# Refining a minibinder against Cas2

The target is Cas2 from Rhodothermus, a CRISPR-associated endoribonuclease. The binding site lies across the face and edge of a beta sheet and extends onto nearby loops and helices. A 73-residue minibinder meets it mainly through its first helix, its third strand and a loop.

Target sequence: MAFWLVGYDIAEPRRLQRVARLLEDYGQRLHYSVFLCRLEADEMRRLRQGLLHIVDLEEDRLFFLRLCRGCIDALEQMGQGRGIDLRQDHWIV

Starting binder sequence: MRIEVEEREDGIVRVIIYMDPNDSITEALFAGVDKILEALGAEDLEDLDNVVQLTKDGDTLRIVIAARAKESQ

Computed backbone of the complex, before any changes:
């Protein structure tokens, strides 16, 4: 079990909507185009495969960055259990 | 934003991103990922062990991405 930041940059609006909808099944949005996901290893593989079926890697980008344990506690403390408001103007929360 | 790259002798690369208040965190994260992949000669983060740390630093955000090639391939 680990927490992941999953980010995307999708060029085409229909693919963008599909990516966001899929990510909502696995986690919660922290920012425009960034989700926090709590994943077991098999869930991580399924999410990655699902996203790669949607995106066009010629035009689109994805990243998966594993969060450190201390970062998760800080995020929860600031975001009151759902996610974190990092108090940046570009955060959606 | 300002990005520093530290390549350690033990094979760990650390990318440190100091954001300005108006910077996009998504752009910062992608820029940091690009630096990691370049420094380690990798095509995908899946080929790496990685971790990200987010720290509030006054009115700015500091992002540290640390990565290395996976052991025991």
């Amino acid at each position: 079990m680990a927490f992941w930041l999953v980010g995307y940059d999708i060029a085409e609006p229909r693919r963008l909507q599909r990516v966001a909808r899929l990510l909502e099944d696995y986690g919660q949005r922290l920012h425009y185009s960034v989700f926090l996901c709590r994943l077991e290893a098999d869930e991580m593989r399924r999410l990655r495969q699902g996203l790669l079926h949607i995106v066009d890697l010629e035009e689109d980008r994805l990243f998966f960055l594993r969060l450190c344990r201390g970062c998760i506690d800080a995020l929860e403390q600031m975001g009151q259990g759902r996610g974190i408001d990092l108090r940046q103007d570009h955060w959606i929360v | 934003m300002r990005i520093e790259v530290e390549e350690r002798e033990d094979g760990i690369v650390r990318v440190i991103i100091y954001m300005d208040p108006n910077d996009s965190i998504t752009e910062a994260l992608f820029a940091g990922v690009d630096k990691i992949l370049e420094a380690l000669g990798a095509e995908d983060l899946e080929d790496l062990d990685n971790v990200v740390q987010l720290t509030k630093d006054g009115d700015t955000l500091r992002i540290v991405i640390a990565a290395r090639a996976k052991e025991s391939q």

Every structure and outcome here comes from computation, so better and poorer describe predictions, with no affinity measured. Each round makes substitutions in the template, the best design so far.

## The strand along the sheet edge

Round 1 changes D to P at position 23 and V to G at position 52, giving a poorer predicted binder. Binder position 23, in a loop, has no lasting target contact in either form. In the third strand, V52 rests against target L65 and L67, while its backbone hydrogen-bonds to target R66 and C68. Glycine keeps those bonds but loses the packing. The binder shifts, and its V33, L45 and N50 also lose contacts. The missing side chain is a plausible cause, though the proline may contribute.

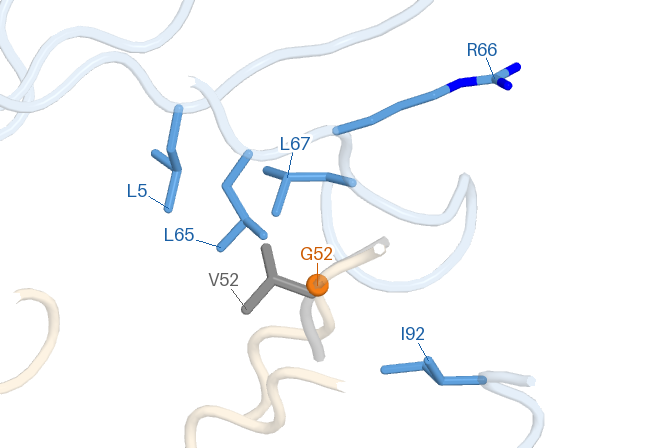
V to G at position 52, with the old side chain in gray, the new residue in orange, and target residues including L65, R66 and L67 in blue. Dashes in these pictures mark polar contacts in a single prediction; the text counts only contacts that most of the models share.

Round 2 substitutes L to R at position 54, and the result is a far poorer predicted binder. This strand leucine only grazes target L5 and C71, yet with arginine the binder cannot be placed reliably. A long, charged side chain may be hard to accommodate beside these nonpolar residues.

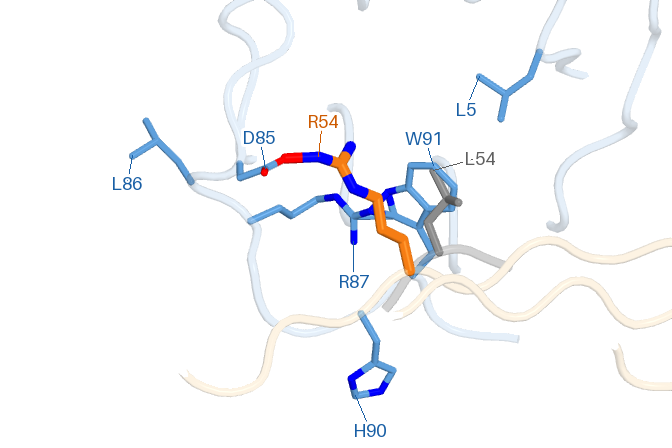
L to R at position 54, with target L5, D85, L86 and R87.

In round 3, N to M at position 50 and Q to F at position 53 make a poorer predicted binder. Methionine still touches target L65 but lacks the asparagine's hydrogen bond to the target R66 backbone. Phenylalanine keeps target C68 and loses C71. Binder L45, E46 and I65 lose packing too, and neither strand substitution can be blamed alone.

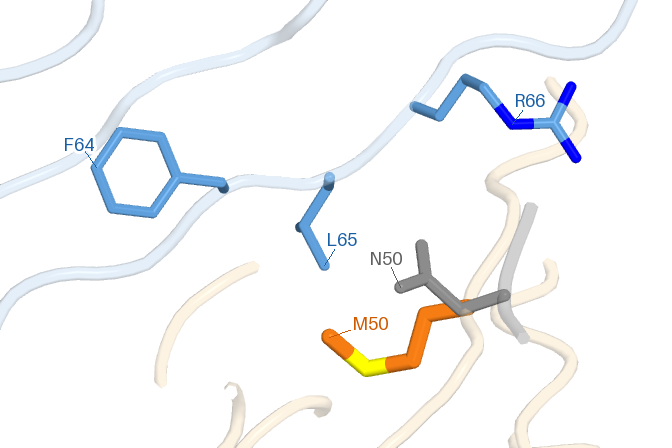
N to M at position 50, with target F64, L65 and R66.

Round 4 pairs V to T at position 52 with Q to R at position 53. This design is a better predicted binder and becomes the template. Threonine, branched like valine, preserves the backbone pairing with target R66 and C68 and touches L67, though no longer L65. Arginine lies against target C68 and C71, as glutamine did. These contacts do not explain the gain, and the credit belongs to the pair.

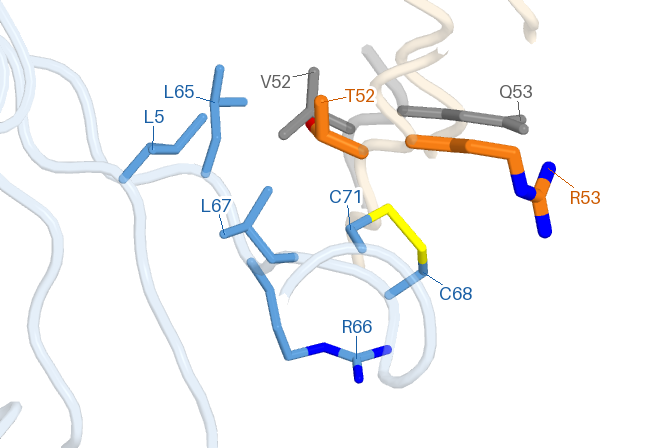
V to T at position 52 and Q to R at position 53, with target L65, R66, L67, C68 and C71.

Round 5 tries N to E at position 50 with T to I at position 52, producing a far poorer predicted binder. In the template, these positions hydrogen-bond to the target backbone at R66 and C68. The variant has no dependable binding geometry, so its contacts cannot be read. Disturbed strand pairing is one possible explanation.

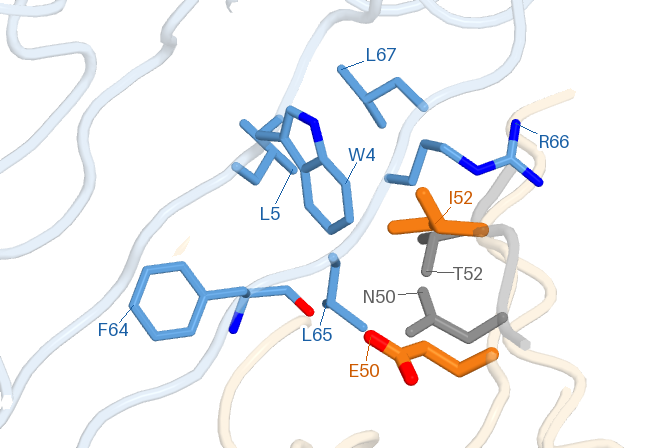
N to E at position 50 and T to I at position 52, with target F64, L65, R66 and L67.

## The helix on the sheet face

With I to N at position 25 and L to F at position 29, round 6 yields a much poorer predicted binder. Binder I25 lies against target H31 and W91, whereas asparagine finds no regular partner. The larger F29 reaches beyond target F63 to G7 and L65. The binder moves, gaining contacts through M19, D20 and T52 but losing its V33 packing with target L65, its D44 salt bridge to target R48 and its N50 bond to target R66. New contacts evidently need not make up for those displaced.

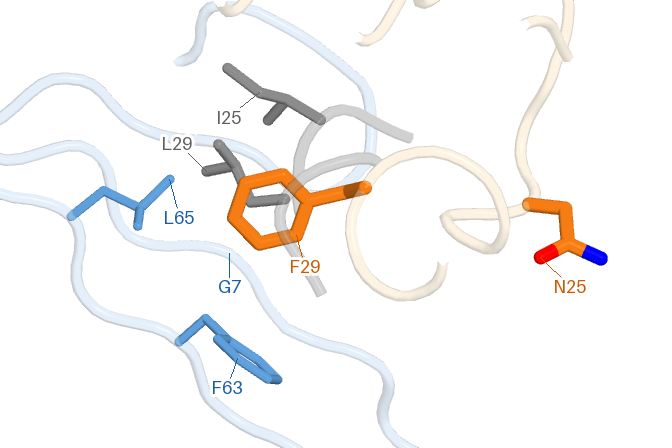
I to N at position 25 and L to F at position 29, with the old binder laid onto the new pose beside target G7, F63 and L65.

Round 7, D to E at position 34, leaves predicted binding about the same, so the template stays. The helix aspartate forms a salt bridge with target R61, which the longer glutamate does not maintain. That bridge therefore seems to contribute little.

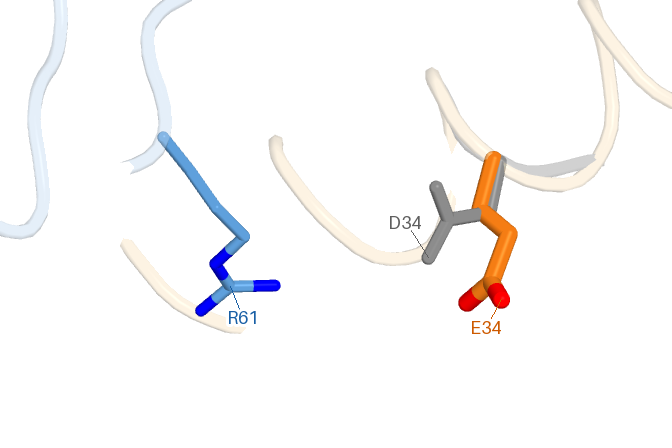
D to E at position 34, with target R61.

## Around target L65

Round 8 changes N to I at position 50 and gives a poorer predicted binder. Isoleucine retains packing against target L65 but loses the hydrogen bonding to R66, while binder K56 picks up target Q77. This single substitution suggests that nonpolar contact alone is insufficient at position 50.

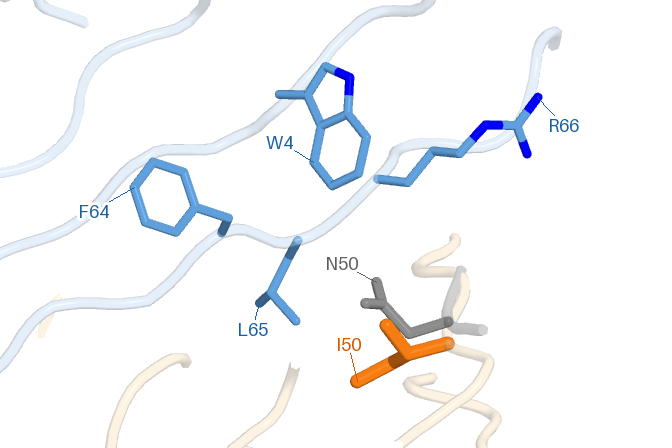
N to I at position 50, with target W4, F64, L65 and R66.

In round 9, I to L at position 65 makes a comparable predicted binder and is not kept. From the binder's fourth strand, either isomer touches target L65, so the exact branching appears unimportant.

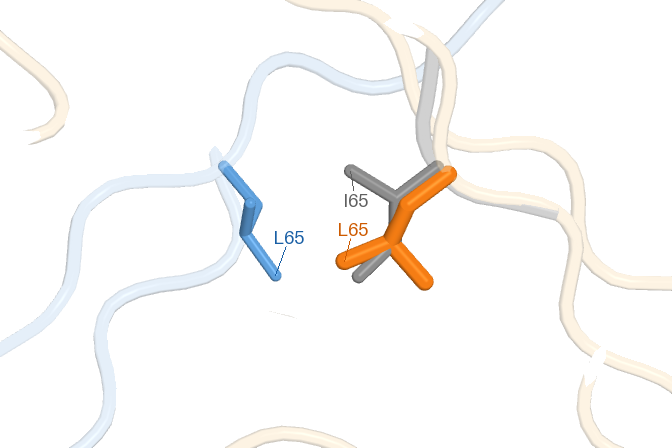
I to L at binder position 65, with target L65.

Round 10 substitutes N to Q at position 50, and the design is a better predicted binder, carried forward as the template. Asparagine hydrogen-bonds to target R66. Glutamine bonds to the backbone of both target F64 and R66 while still resting on L65. Its extra methylene probably gives the same amide group a more suitable reach along the sheet edge.

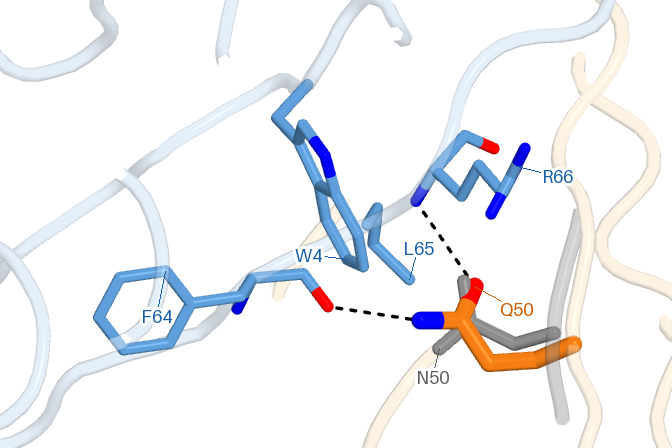
N to Q at position 50, with target W4, F64, L65 and R66.

## The sheet face and its rim

Round 11 changes F to Y at position 30, making a poorer predicted binder. The helix phenylalanine nestles among target Y8, D9, R61, L62 and F63. Tyrosine hydrogen-bonds to the target Y8 backbone but packs only against D9 and F63. Binder T26 also gains a bond to the target Y32 backbone. The added polar bonds apparently fail to repay the lost packing and the cost of taking a hydroxyl out of water.

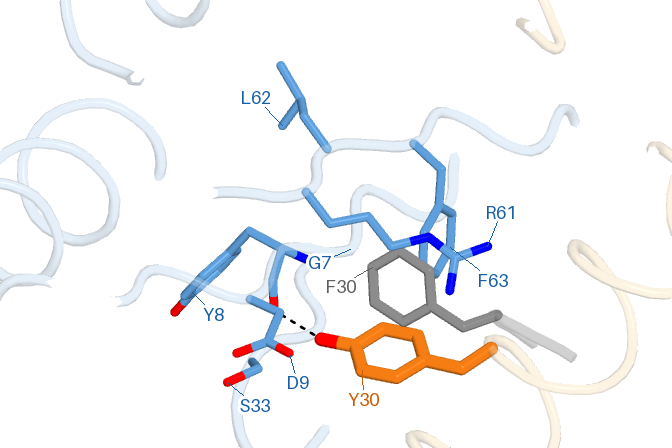
F to Y at position 30, with target Y8, D9, R61, L62 and F63.

Round 12 combines F to Y at position 30 with L to F at position 45, and a far poorer predicted binder results. Tyrosine behaves as before, and in the binder's loop F45 touches target L65 just as leucine did. Comparison with round 11 points to F45 for the additional loss, at least alongside tyrosine. Its bulk may be responsible, but the contacts show no cause.

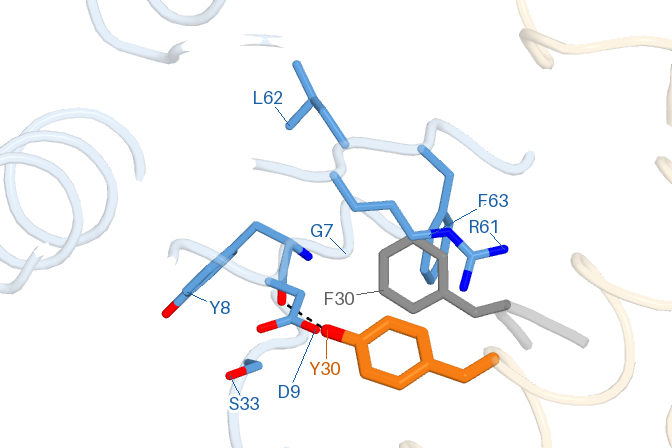
F to Y at position 30 in the paired substitution, with target Y8, D9 and F63.

Round 13 brings V to I at position 33 and K to Q at position 56, with no clear change in predicted binding. The helix isoleucine keeps valine's contacts with target F63 and L65. Strand position 56 trades target Q77 for M78, and binder L29 loses target L5. Neither substitution is retained.

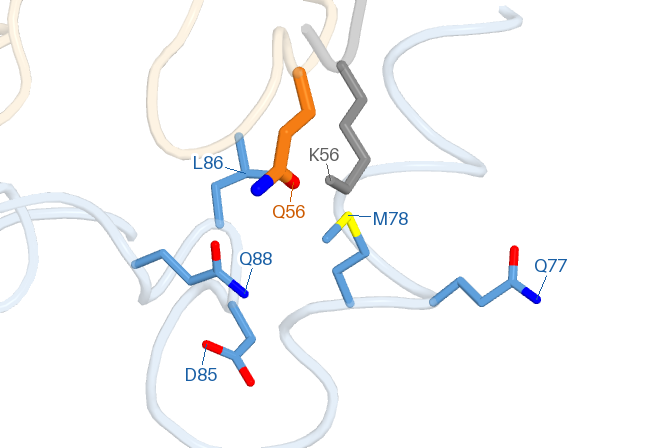
K to Q at position 56, with target Q77 and M78.

After E to Q at position 46 in round 14, the design is a similar predicted binder, and the template stands. This loop residue still lies against target R48, with a hydrogen bond replacing the salt bridge. The negative charge seems dispensable.

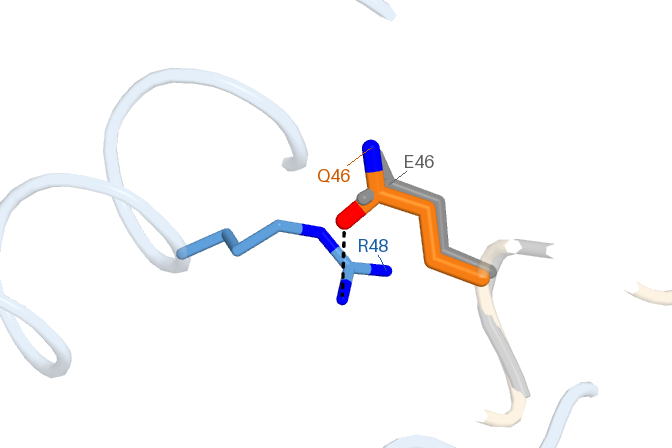
E to Q at position 46, with target R48.

Round 15 makes S to D at position 24 and L to F at position 54, giving a roughly equivalent predicted binder. The loop aspartate hydrogen-bonds to target H31, where serine had no stable partner. Phenylalanine adds target L5 and M78 to leucine's contacts with L67 and L75. The extra contacts bring no evident benefit, and both substitutions are left behind.

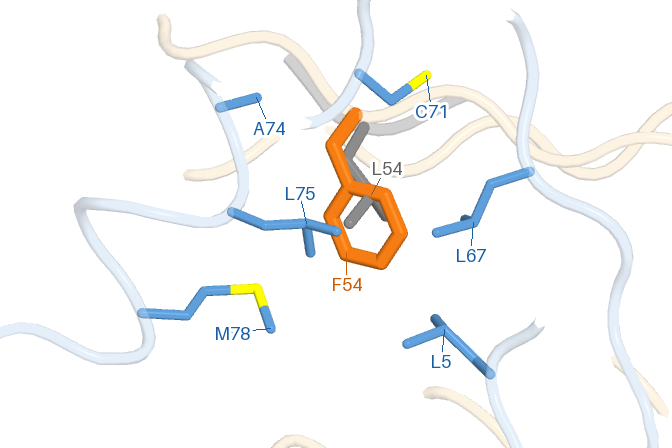
L to F at position 54, with target L5, L67, L75 and M78.

## The backbone at target F64 and R66

Round 16, Q to G at position 50, produces a poorer predicted binder. Glycine merely brushes target R66, giving up glutamine's hydrogen bonds and its packing against L65. Binder V51 gains contact with target L67, apparently too little to compensate.

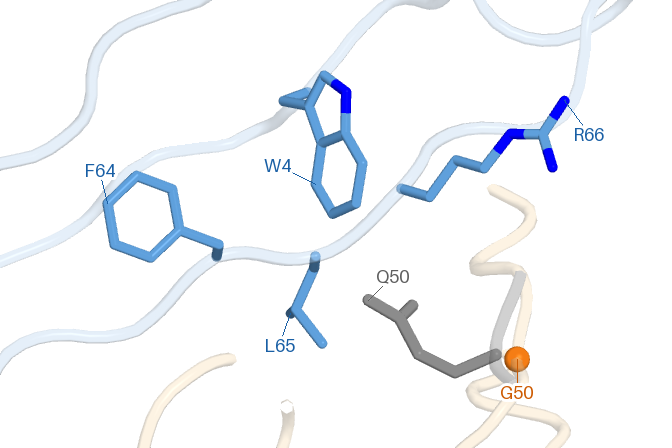
Q to G at position 50, with target W4, F64, L65 and R66.

Round 17 substitutes Q to E at position 50, and this is a poorer predicted binder. Glutamate keeps target L65 and the bond to the R66 backbone but loses the bond to F64. It has glutamine's length without the amide's hydrogen-bond donor, which likely explains the difference. This design differs from that of round 5 only in having T52, which implicates I52 in the earlier loss of a reliable pose, at least alongside E50.

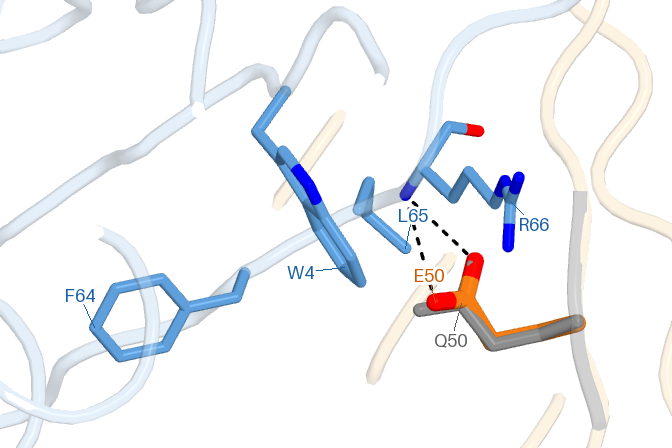
Q to E at position 50, with target W4, F64, L65 and R66.

## The whole interface

The best design is the template from round 10, a far better predicted binder than the start, with a confidently modelled interface. It carries N to Q at position 50, V to T at position 52 and Q to R at position 53.

Final binder sequence: MRIEVEEREDGIVRVIIYMDPNDSITEALFAGVDKILEALGAEDLEDLDQVTRLTKDGDTLRIVIAARAKESQ

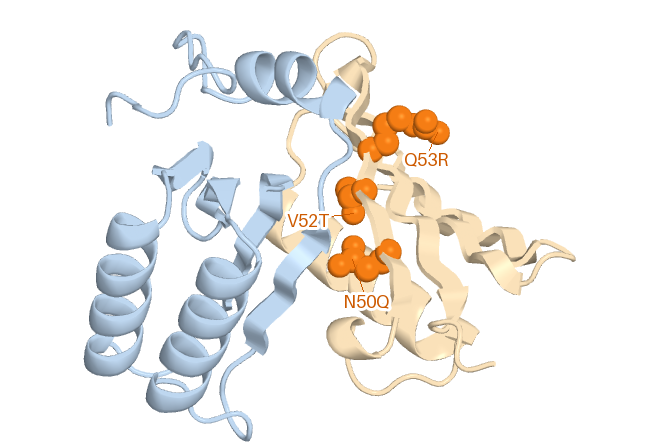
The final complex, with the target in pale blue, the binder in pale orange and side chains that differ from the start as orange spheres.

The predictions favor a binder strand paired with the target backbone at R66 and C68. Binder position 50 does best with glutamine, a neutral amide long enough to reach target F64 as well as R66. T52 and R53 are favored together, and position 54 accepts nonpolar leucine or phenylalanine. Across the sheet face, binder L29, F30, V33, L45 and I65 form a hydrophobic cover over target F63 and L65, with phenylalanine preferred at position 30. The salt bridges from binder D34 and E46 each appear optional.

The predictions argue against glycine, isoleucine or glutamate at position 50, arginine at 54, and tyrosine at 30, especially with phenylalanine at 45. Glycine or isoleucine at 52, M50 with F53, and N25 with F29 also warrant caution, although each appears only in a paired substitution.